# Mutating a nanobody at its interface with ClpS

The site on ClpS, the ATP-dependent Clp protease adapter protein, posed a mixed chemical problem. Nonpolar helical side chains lay beside a polar loop, so a binder had to cover the former while satisfying the hydrogen bonds of the latter.

Target sequence: MVMVVNTSSPSPGGAAVIEKQSERVRKRSPRYKVLLHNDPVNTMEYVVTTLQQVVPQLSEQDAMAVMLEAHNTGVGLVIVCDLEPAEFYCETLKAKGLTSTLEPES

Starting nanobody: QLQLVESGGGLVQAGGSLRLSCTASGSAFLMGWFRQGPGKEREFVASILVGGGITYYVDSVKGRFTISRDNAKNTLYLQMNSLKSEDTAVYYCAADIDDSFSGWSHWGKGTRVTVSS

Structure prediction before any mutation:
């Protein structure tokens, strides 16, 4: 089943182009979970601070919640985003000494 | 070495309440409760940062369970309301003695909670 979104402009004073809707799979990249795992090296404070530096859209409360989830359960969800930013966050967290992995959202 | 001693477990009817206590012999940075149901792996329930009182709960207990601490008595509490049969488990007190991100360093021996339907 294919849907093509056609954006052809109608000619001025001419016939209108009737768009036909179709069910086409979106071309967007799949979404990825950026995960944080607990580790025996870092402090809770360093983890919270680093999460906010790497992912500045996280509030302090969000970063604290992610850190506590990872500490308490072993793994915390940092953010869900497209692959390219997810790879950036994951690699940057690792470069700062944290343990991070990627996982498809679904 | 830090010692954690739980008490307050027992048999209770569904919809009932229990309050668990955990007395600590020394200081901790973070304290919490875990539980292990029959045939299940141990799972996190709730935690409290000792210094700031910040709490965290697993979704399945939010609104029903309240973690709290009496710093003068060095005692951690878990108030469990609206108990369900799924809450049947051995409940363990746990502590992390510093701000290490390494997980829980000290554990109690547990107190059994049975919720009858």
């Amino acid at each position: 089943m294919v849907m093509v979104v056609n954006t052809s402009s109608p000619s001025p004073g001419g016939a209108a182009v009737i768009e036909k809707q179709s069910e086409r799979v979106r071309k967007r990249s799949p979404r990825y979970k950026v995960l944080l795992h607990n580790d025996p090296v870092n402090t809770m404070e360093y983890v919270v601070t680093t999460l906010q530096q790497v992912v500045p859209q996280l509030s302090e409360q969000d970063a604290m919640a992610v850190m506590l989830e990872a500490h308490n359960t072993g793994v915390g969800l940092v953010i869900v985003c497209d692959l390219e930013p997810a790879e950036f966050y994951c690699e940057t967290l690792k470069a700062k000494g944290l343990t991070s992995t990627l996982e498809p959202e679904s | 070495q830090l010692q954690l001693v739980e008490s307050g477990g027992g048999l209770v009817q569904a919809g009932g309440s229990l309050r668990l206590s955990c007395t600590a012999s020394g200081s901790a940075f973070l304290m919490g409760w875990f539980r292990q149901g029959p045939g299940k792996e141990r799972e996190f329930v709730a935690s409290i940062l000792v210094g700031g009182g910040i709490t965290y709960y697993v979704d399945s207990v939010k609104g029903r369970f309240t973690i709290s601490r009496d710093n003068a008595k060095n005692t951690l509490y878990l108030q469990m309301n609206s108990l369900k049969s799924e809450d049947t488990a051995v409940y363990y007190c746990a502590a992390d003695i510093d701000d290490s991100f390494s997980g829980w360093s000290h554990w109690g021996k547990g107190t059994r909670v049975t919720v009858s339907s």

All structures and changes in binding were computed, not measured. Residues were numbered sequentially along each chain, without an antibody scheme. Each step mutated the best binder so far, called the reference, and was compared with it.

## 1. Asp99 to Val

When Asp99 became Val, predicted affinity fell sharply. Aspartate had rested against target Thr43 and shared a main-chain hydrogen bond with Met44. The variant could not be placed reliably, leaving the cause unclear, and the starting design remained the reference.

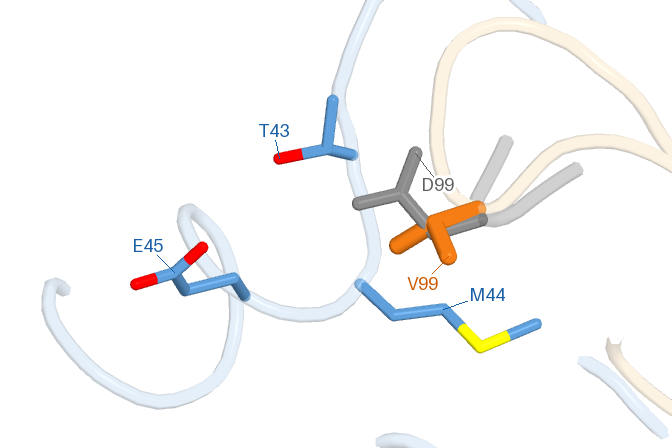
Asp99 to Val overlaid on the earlier pose, with the old side chain gray, the new one orange, and target Thr43, Met44 and Glu45 blue. Only one of the repeated predictions is pictured each time, with dashes for its possible hydrogen bonds; some don't hold up in repeat predictions, and the text doesn't count them.

## 2. Tyr56 to Arg and Trp104 to Tyr

The variant with Tyr56 to Arg and Trp104 to Tyr was a much stronger predicted binder than the reference. Position 56 moved from target Glu69 to Ala65 and Leu68. Tyr104 preserved packing against target His71 and Asn72 and added a hydrogen bond to Asn72, while the backbone of binder Gly103 gained one to His71.

A smaller, polar aromatic may have suited this helix end, although neither mutation was tested alone. Both were carried forward.

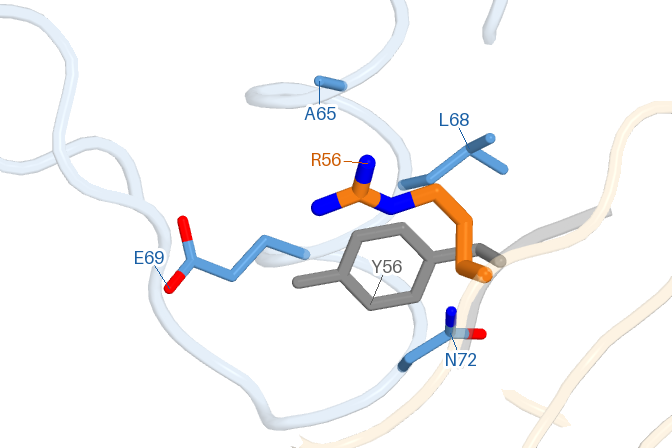
Tyr56 to Arg beside target Ala65, Leu68 and Glu69.

## 3. Asp99 to Gly and Ser102 to Thr

With Asp99 to Gly and Ser102 to Thr, the modelled complex was far less stable. Gly99 kept the backbone bond to target Met44 but lost packing there and on Thr43. Thr102 still touched target Pro40 but no longer bonded to Asn38 or Asp39. Either loss could have mattered, and neither mutation was kept.

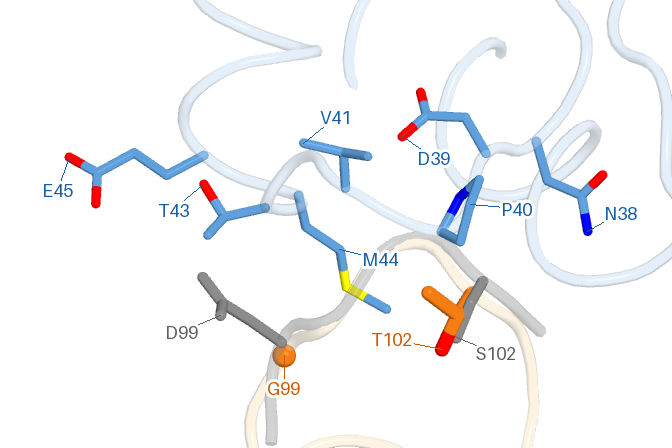
Ser102 to Thr and Asp99 to Gly near target Asp39, Pro40, Thr43 and Met44.

## 4. Asp99 to Val and Gly103 to Ala

Asp99 to Val with Gly103 to Ala greatly destabilized the predicted complex and was discarded. The backbone of Gly103 had bonded to target His71, but no dependable structure emerged for comparison. Because Val99 was damaging alone, alanine's effect remained unknown.

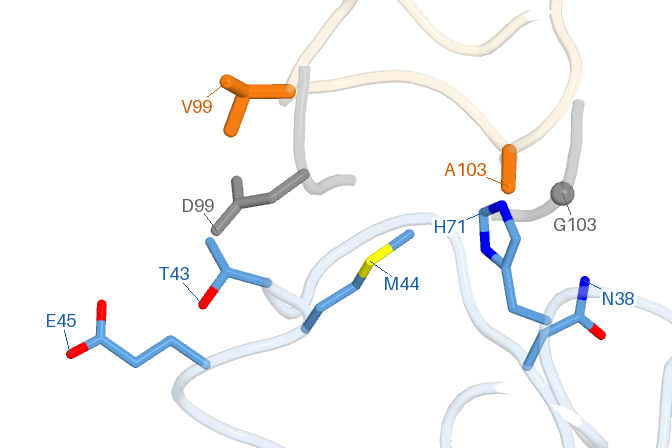
Asp99 to Val and Gly103 to Ala overlaid on the earlier pose, near target Met44 and His71.

## 5. Leu49 to Ile and Phe101 to Tyr

Changing Leu49 to Ile and Phe101 to Tyr badly hurt predicted binding. Position 49 only grazed the target in either form. Phe101 had occupied a pocket lined by target Leu36, His37, Asn38, Val47, Met67, Ala70 and His71. Tyrosine bonded to the His37 backbone but lost Leu36, and binder residues 101 and 102 both lost their main-chain bonds to target Asp39. Accommodating the hydroxyl probably displaced the binder loop. The pair was dropped.

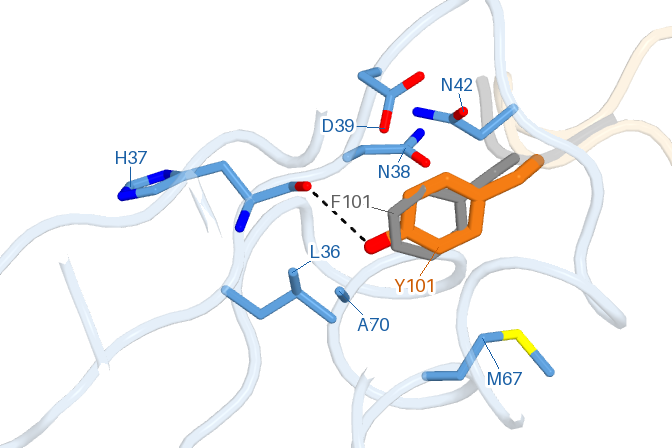
Phe101 to Tyr among target Leu36, His37, Asp39 and Met67.

## 6. Phe29 to Met and Phe101 to His

When Phe29 became Met and Phe101 became His, computed affinity dropped steeply. The phenylalanines had covered target Met44 and filled the pocket, respectively. Polar histidine plausibly suited that pocket poorly, but the variant's placement was too uncertain to assign blame. The reference stood.

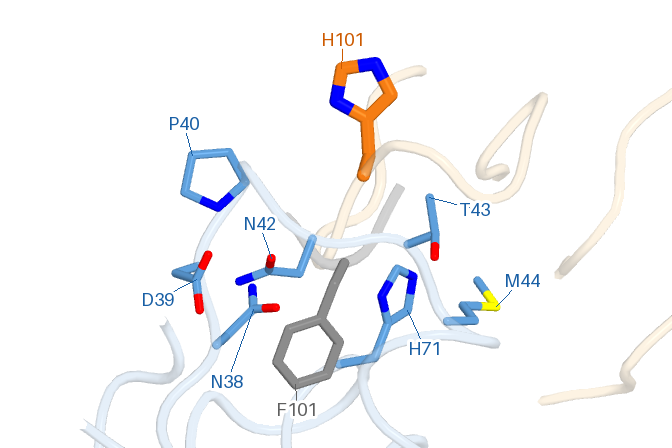
Phe101 to His near target Asp39, Asn42 and His71.

## 7. Phe101 to Gln and Tyr104 to Ala

The variant with Phe101 to Gln and Tyr104 to Ala was predicted to bind far more weakly. Glutamine hydrogen-bonded to target Asp39, Asn42 and His71 but abandoned Leu36, Val47 and Met67, while Ala104 made no lasting contact. Even a new salt bridge from binder Arg56 to target Glu69 apparently could not offset the lost aromatic packing. Neither mutation was retained.

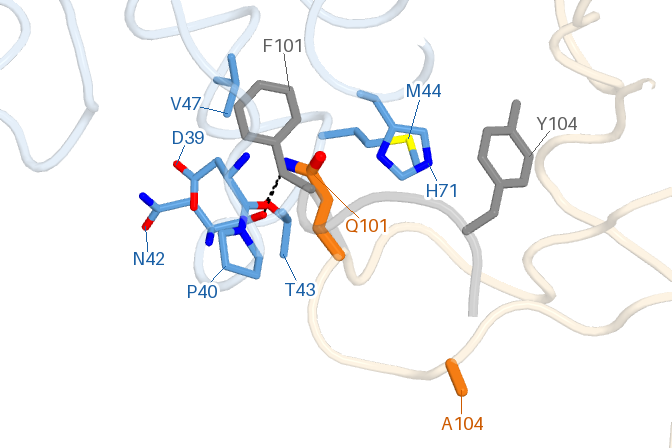
Phe101 to Gln and Tyr104 to Ala with target Asp39, Asn42, Val47 and His71.

## 8. Phe101 to Met

With Phe101 to Met alone, the modelled complex was less stable. Methionine reached target Met67 and His71 but not Leu36, Val47 or Ala70, and the main-chain bonds to Asp39 disappeared. This suggested that the pocket favored the ring's shape as well as its hydrophobicity. Phe101 stayed.

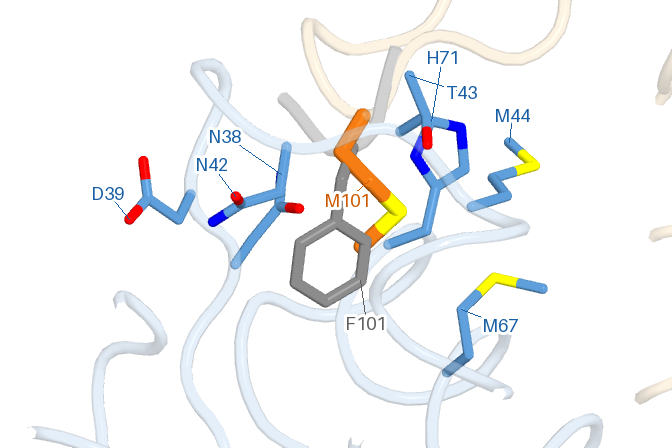
Phe101 to Met among target Asn42, Met44, Met67 and His71.

## 9. Ser102 to Ala

Ser102 to Ala stabilized the predicted complex and entered the reference. Both residues bonded through their backbones to target Asn38 and Asp39 and lay against Pro40, so the contacts did not explain the gain. Removing a hydroxyl may have lowered the cost of shedding water.

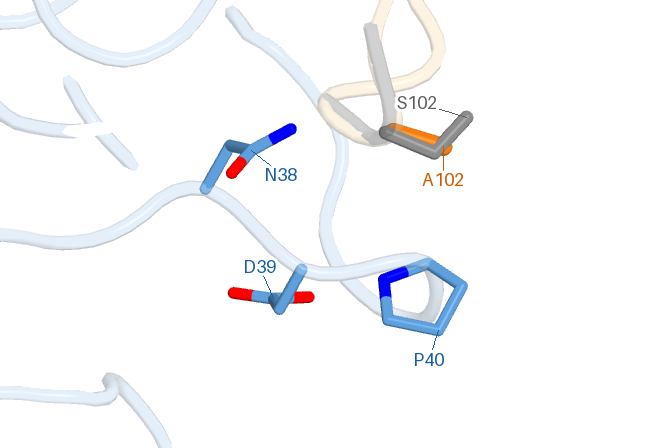
Ser102 to Ala beside target Asn38, Asp39 and Pro40.

## 10. Asp99 to Pro

Asp99 to Pro severely hurt predicted binding and was rejected. Proline retained the backbone bond to target Met44 but lost packing there and on Thr43, and binder Ala102 lost its bond to target Asn38. The rigid ring may have distorted the loop.

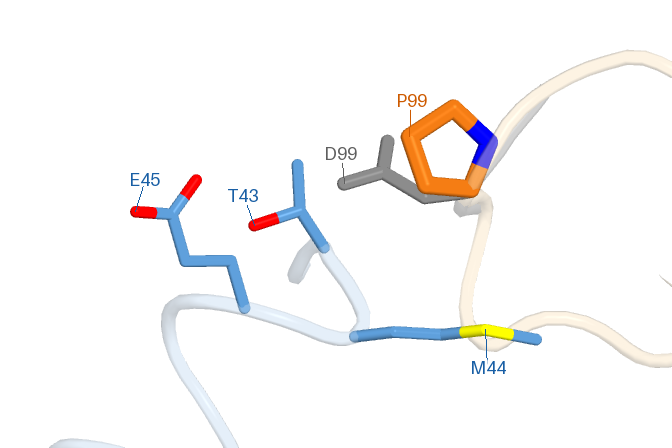
Asp99 to Pro beside target Thr43, Met44 and Glu45.

## 11. Ile54 to Met and Arg56 to Trp

When Ile54 became Met and Arg56 became Trp, expected affinity fell far below that of the reference. Met54 settled against target Met64, which isoleucine had only brushed, and Trp56 met Ala65 and Leu68 as arginine had. These contacts did not account for the loss. Both mutations were dropped.

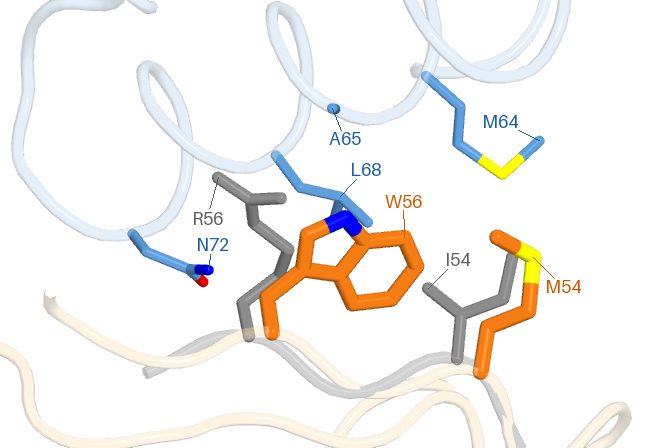
Arg56 to Trp and Ile54 to Met near target Met64, Ala65 and Leu68.

## 12. Asp99 to Arg and Tyr104 to Lys

The variant with Asp99 to Arg and Tyr104 to Lys was a much weaker predicted binder and was set aside. Arginine touched target Glu45, replacing a like-charge pairing, but lost packing on Thr43 and Met44. Lys104 found no stable partner, and the binder shifted, separating its Phe44 from target Asn72 and Thr73. Any electrostatic benefit was evidently outweighed.

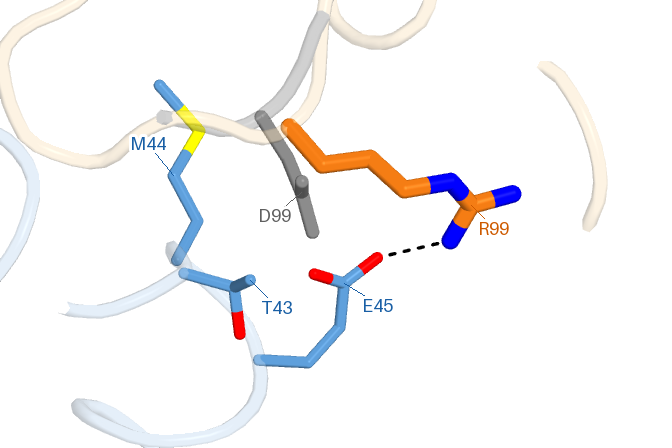
Asp99 to Arg beside target Thr43, Met44 and Glu45.

## 13. Phe29 to Asp and Phe101 to His

With Phe29 to Asp and Phe101 to His, the complex was predicted to be much less stable. Polar groups replaced the rings on target Met44 and in the pocket, probably sacrificing hydrophobic burial, though no trustworthy pose was available to confirm this. The reference was unchanged.

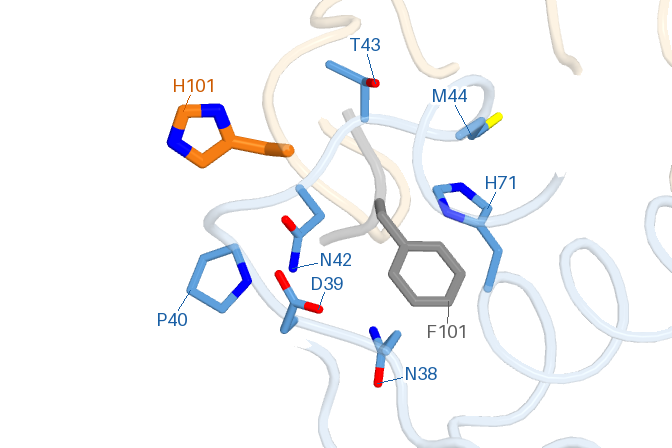
Phe101 to His overlaid on the earlier pose, near target Asp39, Asn42 and His71.

## 14. Leu30 to Ile

Leu30 to Ile stabilized the modelled complex and was carried forward. The side chain stayed on target His71 and exchanged Leu68 for Met44, while binder Leu49 took up the Leu68 contact. Branching nearer the backbone seemingly fitted this nonpolar surface better.

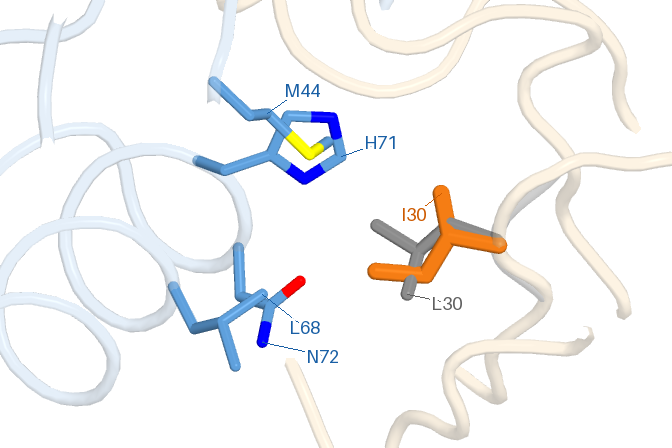
Leu30 to Ile near target Met44, Leu68 and His71, with the old binder overlaid on the new pose.

## 15. Ser105 to Leu

Ser105 to Leu greatly hurt predicted binding, so serine was kept. Neither residue contacted the target consistently, yet binder Leu49 left target Leu68, and binder Phe101 lost its main-chain bond to target Asp39. The effect was presumably indirect, through loop conformation.

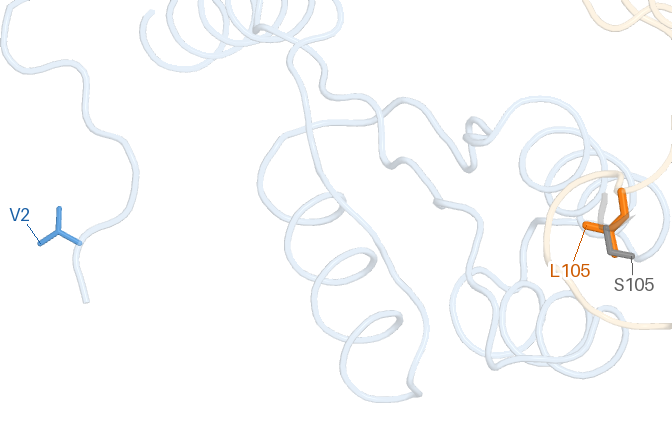
Ser105 to Leu with target Val2.

## 16. Ser47 to Asn and Gly103 to Lys

When Ser47 became Asn and Gly103 became Lys, computed affinity plunged. The original residues had hydrogen-bonded to target Asn72 and His71, respectively. Larger side chains may have crowded the interface, but the variant's geometry was unresolved. Neither was adopted.

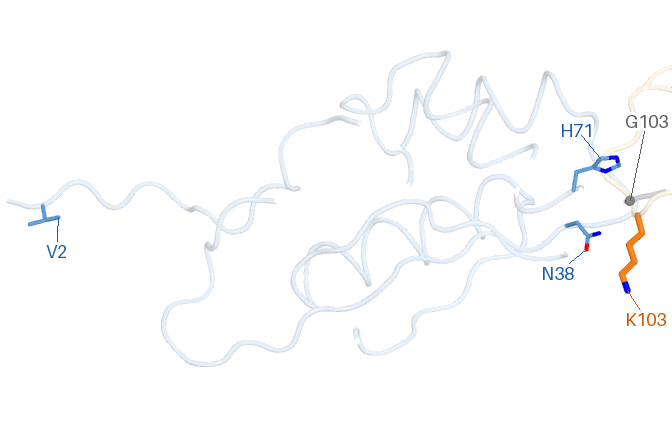
Gly103 to Lys with target Val2, Asn38 and His71.

## 17. Arg56 to Val and Ala102 to Tyr

The variant with Arg56 to Val and Ala102 to Tyr was a weaker predicted binder and was not kept. Valine held target Leu68 but lost Ala65. Tyr102 lay against target Asn38, Asp39 and Pro40 without alanine's backbone bonds, perhaps because its bulk held the loops apart. The two effects could not be separated.

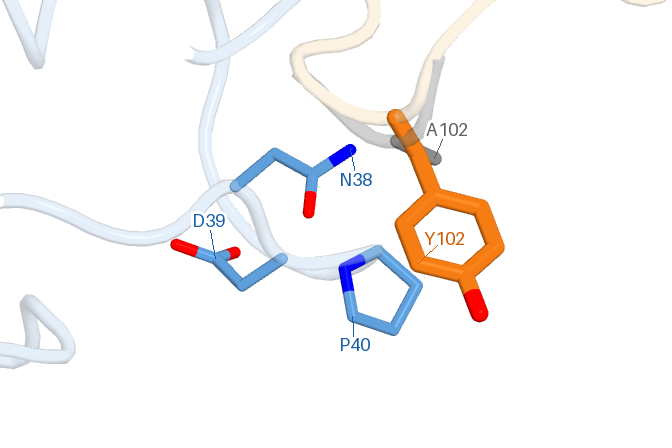
Ala102 to Tyr beside target Asn38, Asp39 and Pro40.

## What the predictions favored

The best design combined Leu30 to Ile, Tyr56 to Arg, Ser102 to Ala and Trp104 to Tyr. Its interface was modelled with confidence, and its predicted binding far exceeded that of the starting nanobody.

Final sequence: QLQLVESGGGLVQAGGSLRLSCTASGSAFIMGWFRQGPGKEREFVASILVGGGITRYVDSVKGRFTISRDNAKNTLYLQMNSLKSEDTAVYYCAADIDDSFAGYSHWGKGTRVTVSS

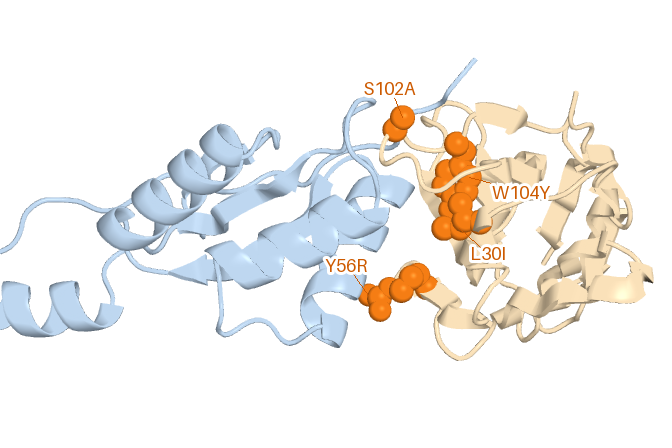
The final complex, with ClpS pale blue, the binder pale orange and mutated side chains as orange spheres.

The predictions favored a binder that placed Phe101 in the ClpS pocket and bonded through its backbone to target Asn38, Asp39, Asn42, Met44 and His71. Around that anchor they preferred Asp99, despite nearby target Glu45, and small residues at 102, 105 and possibly 103. Binder Phe29, Ile30 and Leu49 covered nonpolar helical surface, while Phe44, Ser47 and Asp96 engaged the helix end. Arg56 and aromatic Tyr104 were supported as a pair.

The predictions argued against polar or flexible replacements for Phe101, added bulk in its loop, and new side-chain contacts gained at the expense of backbone hydrogen bonds.